# Side-chain replacements in a nanobody modelled against HypA

The target was the hydrogenase maturation factor HypA from Cyanophyceae.

Target sequence: MAELWLMQNLLETAVNRARQLGAHHIHEIKIQIGAASDVTPESLAQAFEVVKNGTIAQDAHLHSEYLPIVCYCATCNVEFQPIDPLYQCPECHQPYCEIRQGQELELNDLEIS

Starting nanobody, numbered sequentially along the chain: QVQLVETGGGLVQTGGSLRLSCKASGRSLDGYRIGWFRQAPGKERDFVAKIKWGLGSTTYADSVKGRFTISRDNASNMVYLLMNNLKPEDTAVYYCAAGDLWYGSGYSESEYDYWGQGTQVTVSS

Modelled complex:
Amino acid sequence: MAELWLMQNLLETAVNRARQLGAHHIHEIKIQIGAASDVTPESLAQAFEVVKNGTIAQDAHLHSEYLPIVCYCATCNVEFQPIDPLYQCPECHQPYCEIRQGQELELNDLEIS
Amino acid sequence: QVQLVETGGGLVQTGGSLRLSCKASGRSLDGYRIGWFRQAPGKERDFVAKIKWGLGSTTYADSVKGRFTISRDNASNMVYLLMNNLKPEDTAVYYCAAGDLWYGSGYSESEYDYWGQGTQVTVSS
């Protein structure tokens, strides 16, 4: 499952950064998740609760900022939030318009001690 | 360790097409972002395109949008850069790079830990 390996990778990254800063505990992890990332905050939160056990993040809270999809149609020169999985332009109905926001998957901040 | 080897560079006319390949070896790439960068003579290394290996999402520099396509083949651990409608300003050494998926946004070369040797692309008028 993508959620498990994603959260295992997040934990590894967070723990490495925390240890490089001389920390022994992680209290909060802040991430950004785009709506076009093929994962949901709920599925990531469930996976996080599994993978955090036995680590310096075992008592940490995961905070997710969920960013909506914003697409661009070059033909019509418009930005829009798609209402369908094909990312169709609302004017010309061209599918698979360029995604300008919504693909984020980033570790933004750690609260450590 | 991830080892990256680029192939597919060469000489091509303006308006032509070329496909670069990057073979990755060493370990699973699921937690990595793979990027293409290029360095024109006398210039700094610039971002071209990136793909989040495990997720498949892609991003492009404004200068190549609509002309270049990054893709992957999970079975062969290959990343490709299909370059269409090439222009003389696309002339550069192209590098494949791998970095931690969660570290930064992936636009800066400093966010990538593993680099290939580069492959030369020359676009003639």

Every structure and binding outcome described here was computed rather than measured.

## Aspartate in place of Gly31

Aspartate in place of Gly31, in the nanobody's CDR1 loop, was predicted to weaken binding. The glycine had only grazed the target's Trp5 and Asn9, and the variant could not be placed reliably on HypA. A charged side chain may have been hard to accommodate beside this helix.

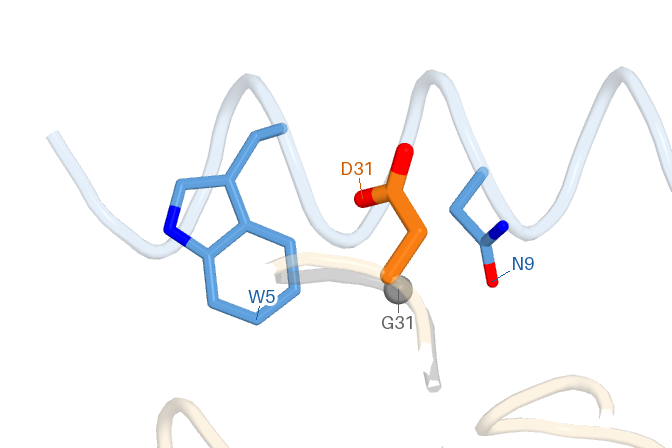
Aspartate in place of Gly31 near target Trp5 and Asn9, overlaid on the parent pose, with the old residue gray, the new one orange and target residues blue. Each close-up shows one of several predicted models, with close polar atoms joined by dashes; some don't hold up in repeat predictions, and the text doesn't count them.

## Aspartate in place of Tyr103

Aspartate in place of Tyr103, in CDR3, was disfavored by the calculation. The tyrosine had rested against the target's Arg17. Although aspartate can pair with arginine, no dependable binding arrangement emerged, suggesting that nonpolar surface mattered more here than complementary charge.

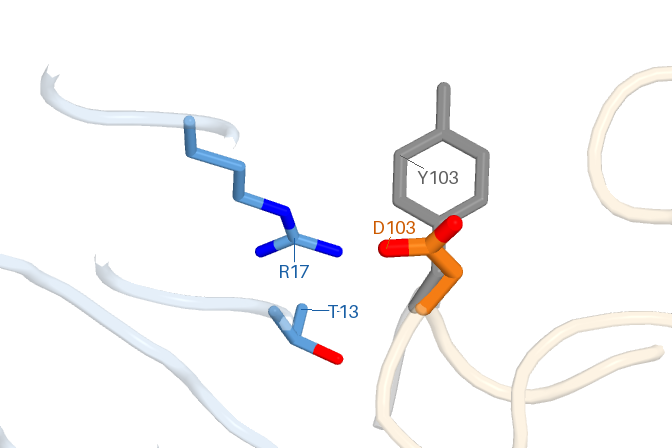
Aspartate in place of Tyr103, overlaid on the parent pose near target Thr13 and Arg17.

## Tryptophan in place of Asp30

With tryptophan in place of Asp30, in CDR1, predicted binding was weaker. The aspartate had lain against the target's Trp5. A second indole might in principle have stacked there, but the variant's position on HypA remained uncertain.

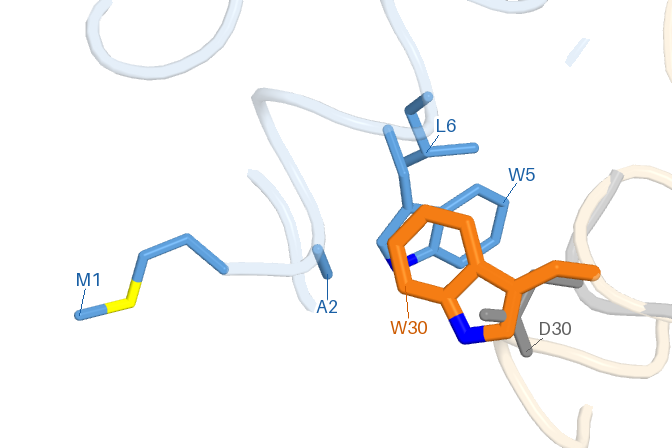
Tryptophan in place of Asp30, overlaid on the parent pose near target Ala2, Trp5 and Leu6.

## Lysine in place of Ser105

Lysine in place of Ser105, in CDR3, left predicted affinity essentially unchanged and was not retained. The longer side chain leaned on the target's Glu106, which serine had scarcely reached, but the opposite charges formed no salt bridge.

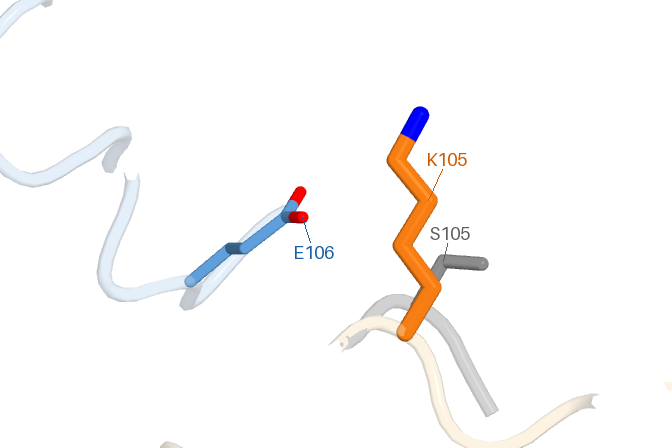
Lysine in place of Ser105 beside target Glu106.

## Replacement of Leu29, Ser57 and Asp100

Alanine in place of Leu29, arginine in place of Ser57 and proline in place of Asp100 were together predicted to destabilize the complex. The first two positions, in CDR1 and CDR2, had made no consistent target contact, whereas Asp100 in CDR3 had touched and hydrogen-bonded to the target's Thr13. Proline's side chain cannot supply that bond, but without a reliable model of the variant, the cause remained open.

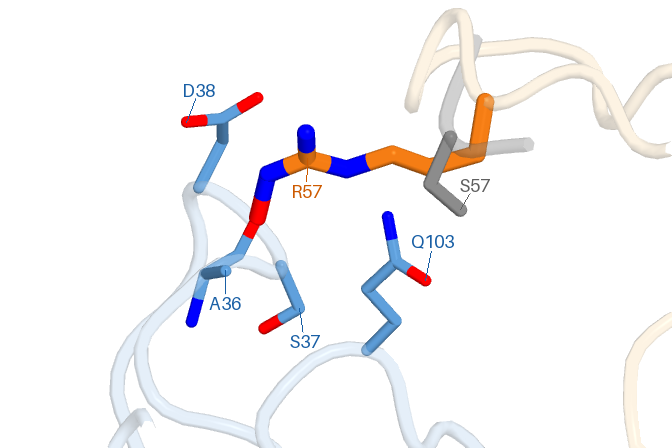
Arginine in place of Ser57 near target Ala36, Ser37, Asp38 and Gln103.

## Replacement of Lys52, Trp102 and Tyr103

A variant with valine in place of Lys52, alanine in place of Trp102 and tryptophan in place of Tyr103 was predicted to bind more weakly. Lys52, in CDR2, had hydrogen-bonded to the backbone of the target's Gln103. Trp102, in CDR3, had lain between the target's helix (Leu6, Asn9, Leu10, Thr13) and strands (Ile31, Leu105, Glu106, Leu107). Removing its ring was a plausible reason that no clear pose emerged, although the replacements were not separated.

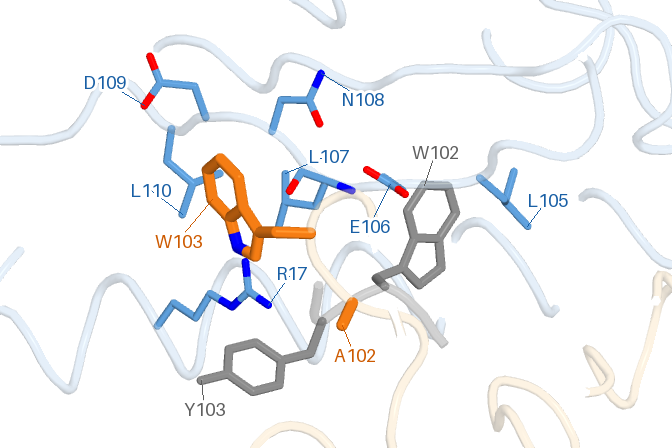
Alanine in place of Trp102 and tryptophan in place of Tyr103, overlaid on the parent pose near target Arg17, Leu105, Glu106 and Leu107.

## Valine in place of Asp30

Valine in place of Asp30 was expected to reduce affinity. Like tryptophan, it offered the target's Trp5 a hydrophobic neighbor yet gave no trustworthy pose, suggesting that aspartate contributed something beyond simple contact.

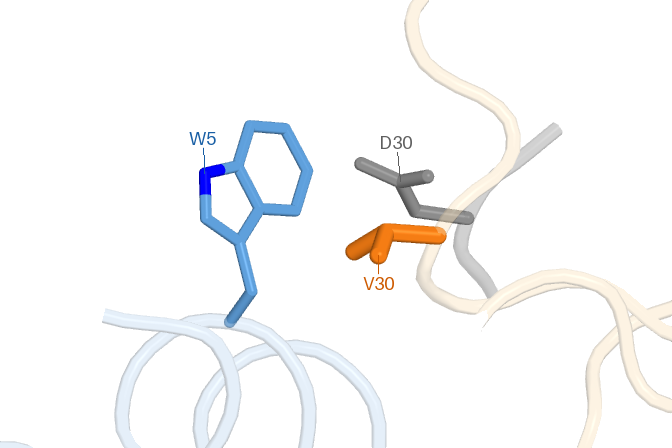
Valine in place of Asp30 beside target Trp5.

## Replacement of Asp30, Gly54 and Asp100

The calculation disfavored glutamate in place of Asp30, glutamate in place of Gly54 and tyrosine in place of Asp100. Gly54, in CDR2, had only brushed the target's Trp5. This variant enlarged all three residues, including the partner of target Thr13, and its uncertain placement could not be traced to any one of them.

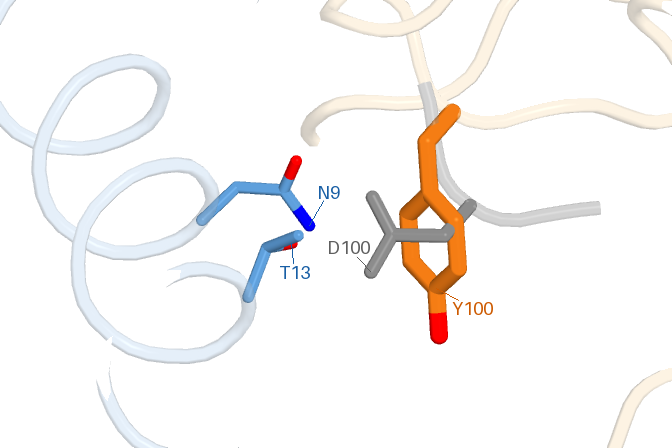
Tyrosine in place of Asp100 near target Asn9 and Thr13.

## Replacement of Ser57, Asp100 and Trp102

Predicted binding was weaker with arginine in place of Ser57, glycine in place of Asp100 and phenylalanine in place of Trp102. Besides its packing, Trp102 had hydrogen-bonded to the target's Asn9 and the backbone of Leu6. Phenylalanine lacks the indole NH, and glycine has no side chain to offer target Thr13. Either loss might explain why no convincing complex was modelled.

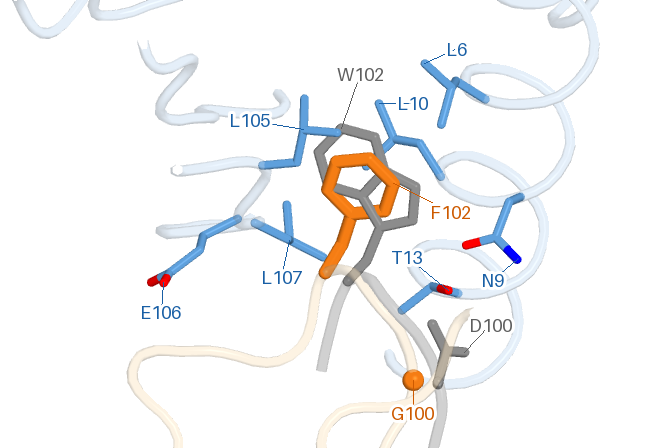
Phenylalanine in place of Trp102 and glycine in place of Asp100 near target Leu6, Asn9, Thr13 and Leu105.

## Replacement of Asp30, Gly54 and Asp100

Tyrosine in place of Asp30, phenylalanine in place of Gly54 and valine in place of Asp100 were jointly expected to reduce affinity. Both aromatic rings entered positions adjoining the target's Trp5, while valine could not reproduce the side-chain hydrogen bonding available to Asp100. The pose was unresolved, so their separate effects were unknown.

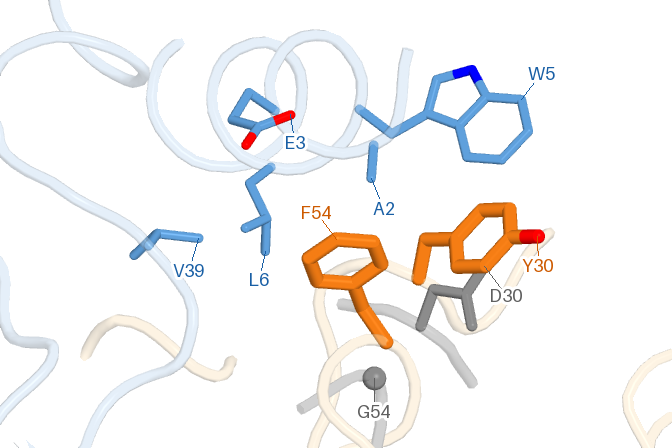
Phenylalanine in place of Gly54 and tyrosine in place of Asp30 near target Ala2, Trp5 and Leu6.

## Valine in place of Trp102

Valine in place of Trp102 was predicted to destabilize the complex. This replacement alone was enough to leave the nanobody without a well-defined pose. Hydrophobicity was apparently insufficient, and reaching both the target's helix and its strands probably required the broad indole ring.

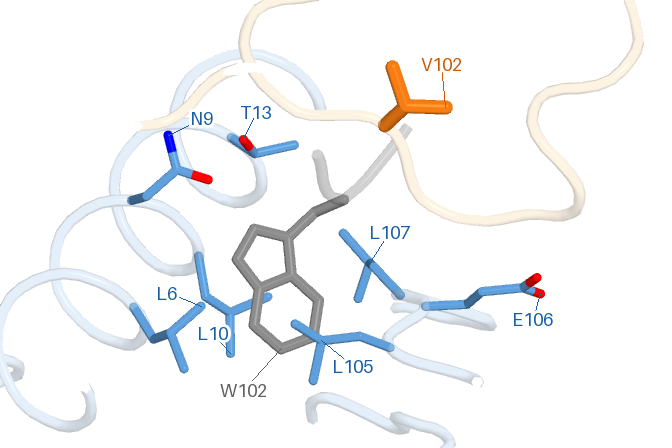
Valine in place of Trp102, overlaid on the parent pose near target Leu6, Leu10, Leu105 and Leu107.

## Replacement of Asp30, Thr58 and Gly104

The variant carrying glutamine in place of Asp30, asparagine in place of Thr58 and proline in place of Gly104 was disfavored by the calculation. Thr58 in CDR2 and Gly104 in CDR3 had made only glancing contact with the target's Gln103 and Glu106, respectively. Proline may have distorted CDR3, or the loss of Asp30 may have sufficed; the model was too uncertain to tell.

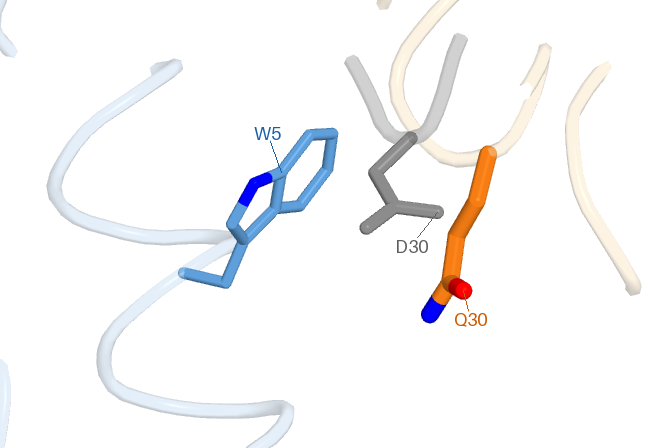
Glutamine in place of Asp30 beside target Trp5.

## Phenylalanine in place of Ser57

Phenylalanine in place of Ser57 was expected to enhance affinity, and this variant became the parent sequence. Serine had made no lasting contact, whereas the ring settled against the target's loop residues Ala36, Ser37 and Gln103. The added surface apparently outweighed two losses at the nanobody's Trp102: its hydrogen bond to target Asn9 and its packing against Leu107.

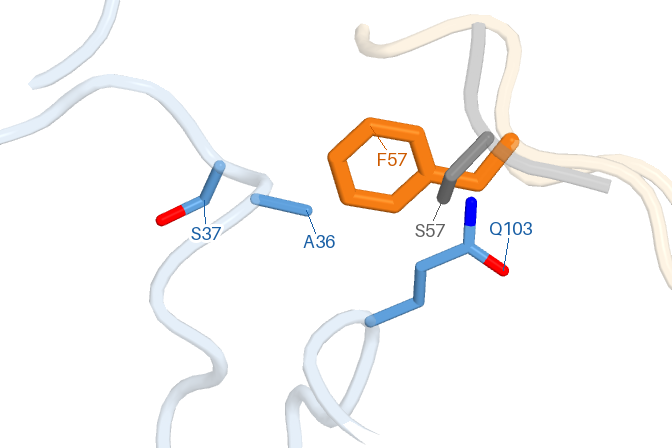
Phenylalanine in place of Ser57 with target Ala36, Ser37 and Gln103.

## Replacement of Arg27 and Leu101

With serine in place of Arg27 and valine in place of Leu101, the nanobody was predicted to bind more weakly than the new parent sequence. CDR1 lost the salt bridge from Arg27 to the target's Glu12. In CDR3, the shorter valine still touched target Leu105 but no longer reached Trp5. The nanobody's Trp102 regained packing against target Leu107 while losing their backbone hydrogen bond. Any of these losses could have contributed.

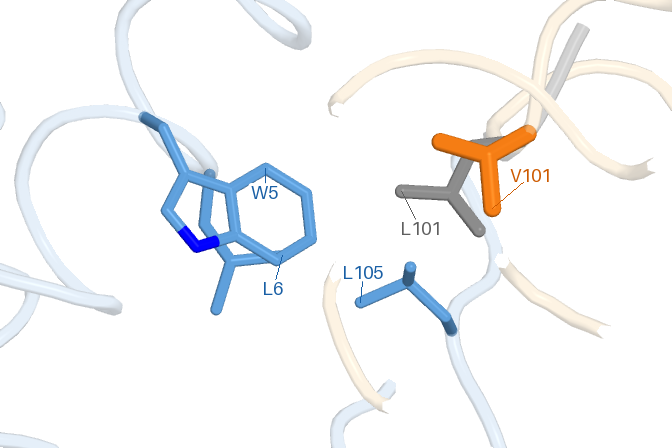
Valine in place of Leu101 near target Trp5, Leu6 and Leu105.

## Replacement of Ser28, Lys52 and Tyr103

Tyrosine in place of Ser28, isoleucine in place of Lys52 and leucine in place of Tyr103 were together favored by the calculation, and all were carried forward. Position 28, in CDR1, made no regular target contact before or after. Ile52 exchanged a hydrogen bond to the target's Gln103 backbone for hydrophobic contact with its Leu105, and Leu103 met target Thr13 where tyrosine had met Arg17. The new packing may have offset the loss of the nanobody's Arg27 salt bridge, but no single replacement could be credited.

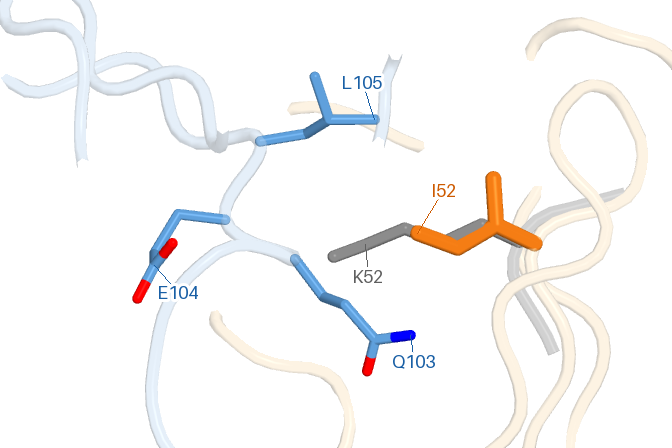
Isoleucine in place of Lys52 near target Gln103, Glu104 and Leu105.

## Replacement of Gly54 and Phe57

Isoleucine in place of Gly54 and histidine in place of Phe57 were predicted to stabilize the complex, giving the next parent sequence. Ile54 covered a nonpolar patch formed by the target's Ala2, Trp5 and Leu6. His57 gave up contact with target Ala36, kept Ser37 and Gln103, and added a hydrogen bond to Asp38, which phenylalanine's ring could not make. Elsewhere, the nanobody's Asp30 gained a backbone hydrogen bond to target Asn9, and Ile52 lost contact with target Leu105. Both replacements appeared to suit their surroundings, though neither was tested alone.

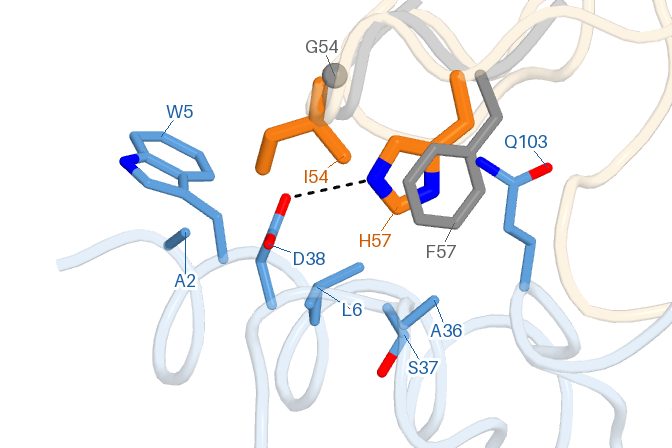
Histidine in place of Phe57 and isoleucine in place of Gly54 with target Ala2, Trp5, Leu6, Ser37, Asp38 and Gln103.

## Replacement of Asp30 and Leu101

Predicted binding was far weaker with lysine in place of Asp30 and lysine in place of Leu101, and no credible pose was found. Leu101 had nestled against the target's Leu6 and Leu105, a setting probably hostile to charge. The simultaneous charge reversal at position 30 may also have contributed.

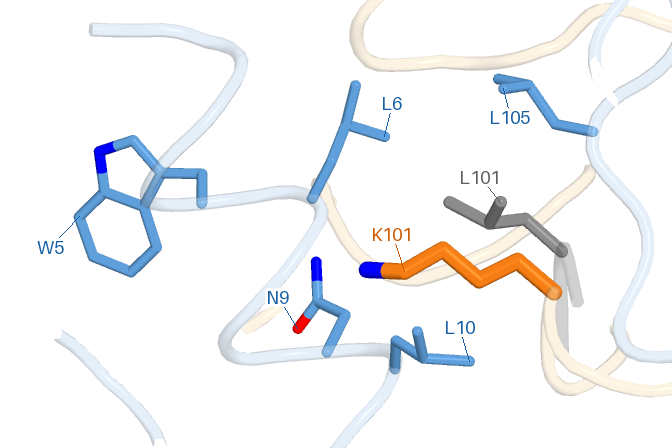
Lysine in place of Leu101, overlaid on the parent pose near target Trp5, Leu6 and Leu105.

## Replacement of Asp30, Leu101 and Gly104

Serine in place of Asp30, isoleucine in place of Leu101 and proline in place of Gly104 were expected to reduce affinity greatly. The variant had no dependable pose from which to read contacts. Isoleucine's branching and proline's rigidity might have disturbed the loop on either side of Trp102, but Asp30 was also lost.

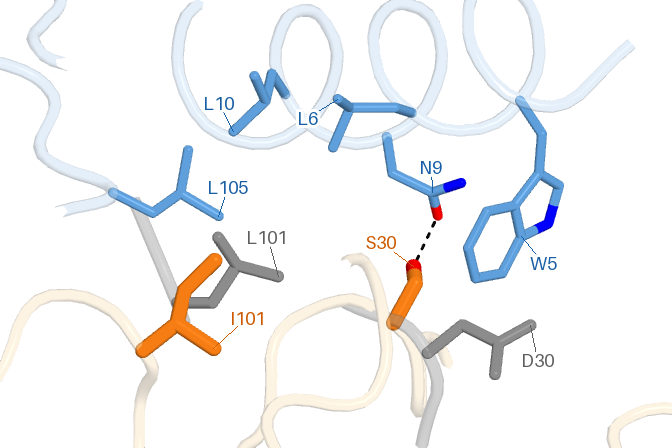
Serine in place of Asp30 and isoleucine in place of Leu101 near target Trp5, Leu6, Asn9 and Leu105.

## The resulting design

The best design carried Tyr28, Ile52, Ile54, His57 and Leu103. It was predicted to bind far more tightly than the starting nanobody, although confidence in its interface was only moderate.

Final sequence: QVQLVETGGGLVQTGGSLRLSCKASGRYLDGYRIGWFRQAPGKERDFVAKIIWILGHTTYADSVKGRFTISRDNASNMVYLLMNNLKPEDTAVYYCAAGDLWLGSGYSESEYDYWGQGTQVTVSS

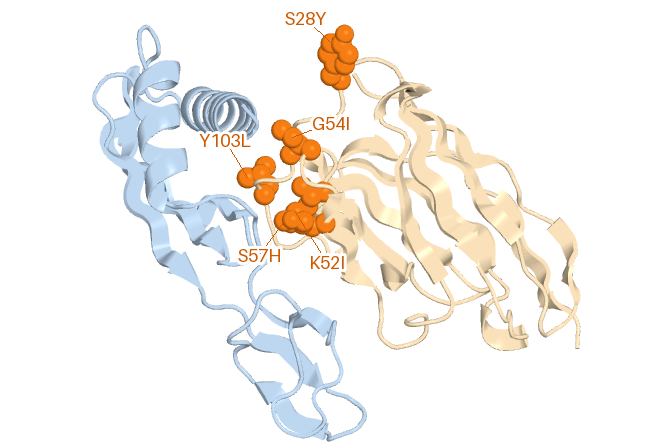
The final complex, with HypA pale blue, the nanobody pale orange and side chains that differ from the start as orange spheres.

## What the predictions favored against HypA

The predictions favored a CDR3 anchored by Trp102 between the target's helix and strands, hydrogen-bonded to the backbones of target Leu6 and Leu107. Around it, they favored leucine at 101 against target Leu6 and Leu105, aspartate at 100 bonded to Thr13, and nonpolar surface at 103 against Thr13 and Arg17.

In CDR2, a ring at 57 was the only gain isolated by a single replacement. The preferred combination paired histidine there, reaching target Asp38, with isoleucine at 54 on the nonpolar start of the helix. At the margins of the final model, the nanobody's Arg27 again formed a salt bridge with target Glu12, and framework Lys65 kept its bridge to Glu98.

The calculations argued against shrinking Trp102, placing aspartate at 31 or 103, and replacing Asp30, for which every alternative appeared in a disfavored variant. Changes to Asp100 or Leu101 and proline at 104 also accompanied weaker predicted binding, although only in combination with other replacements.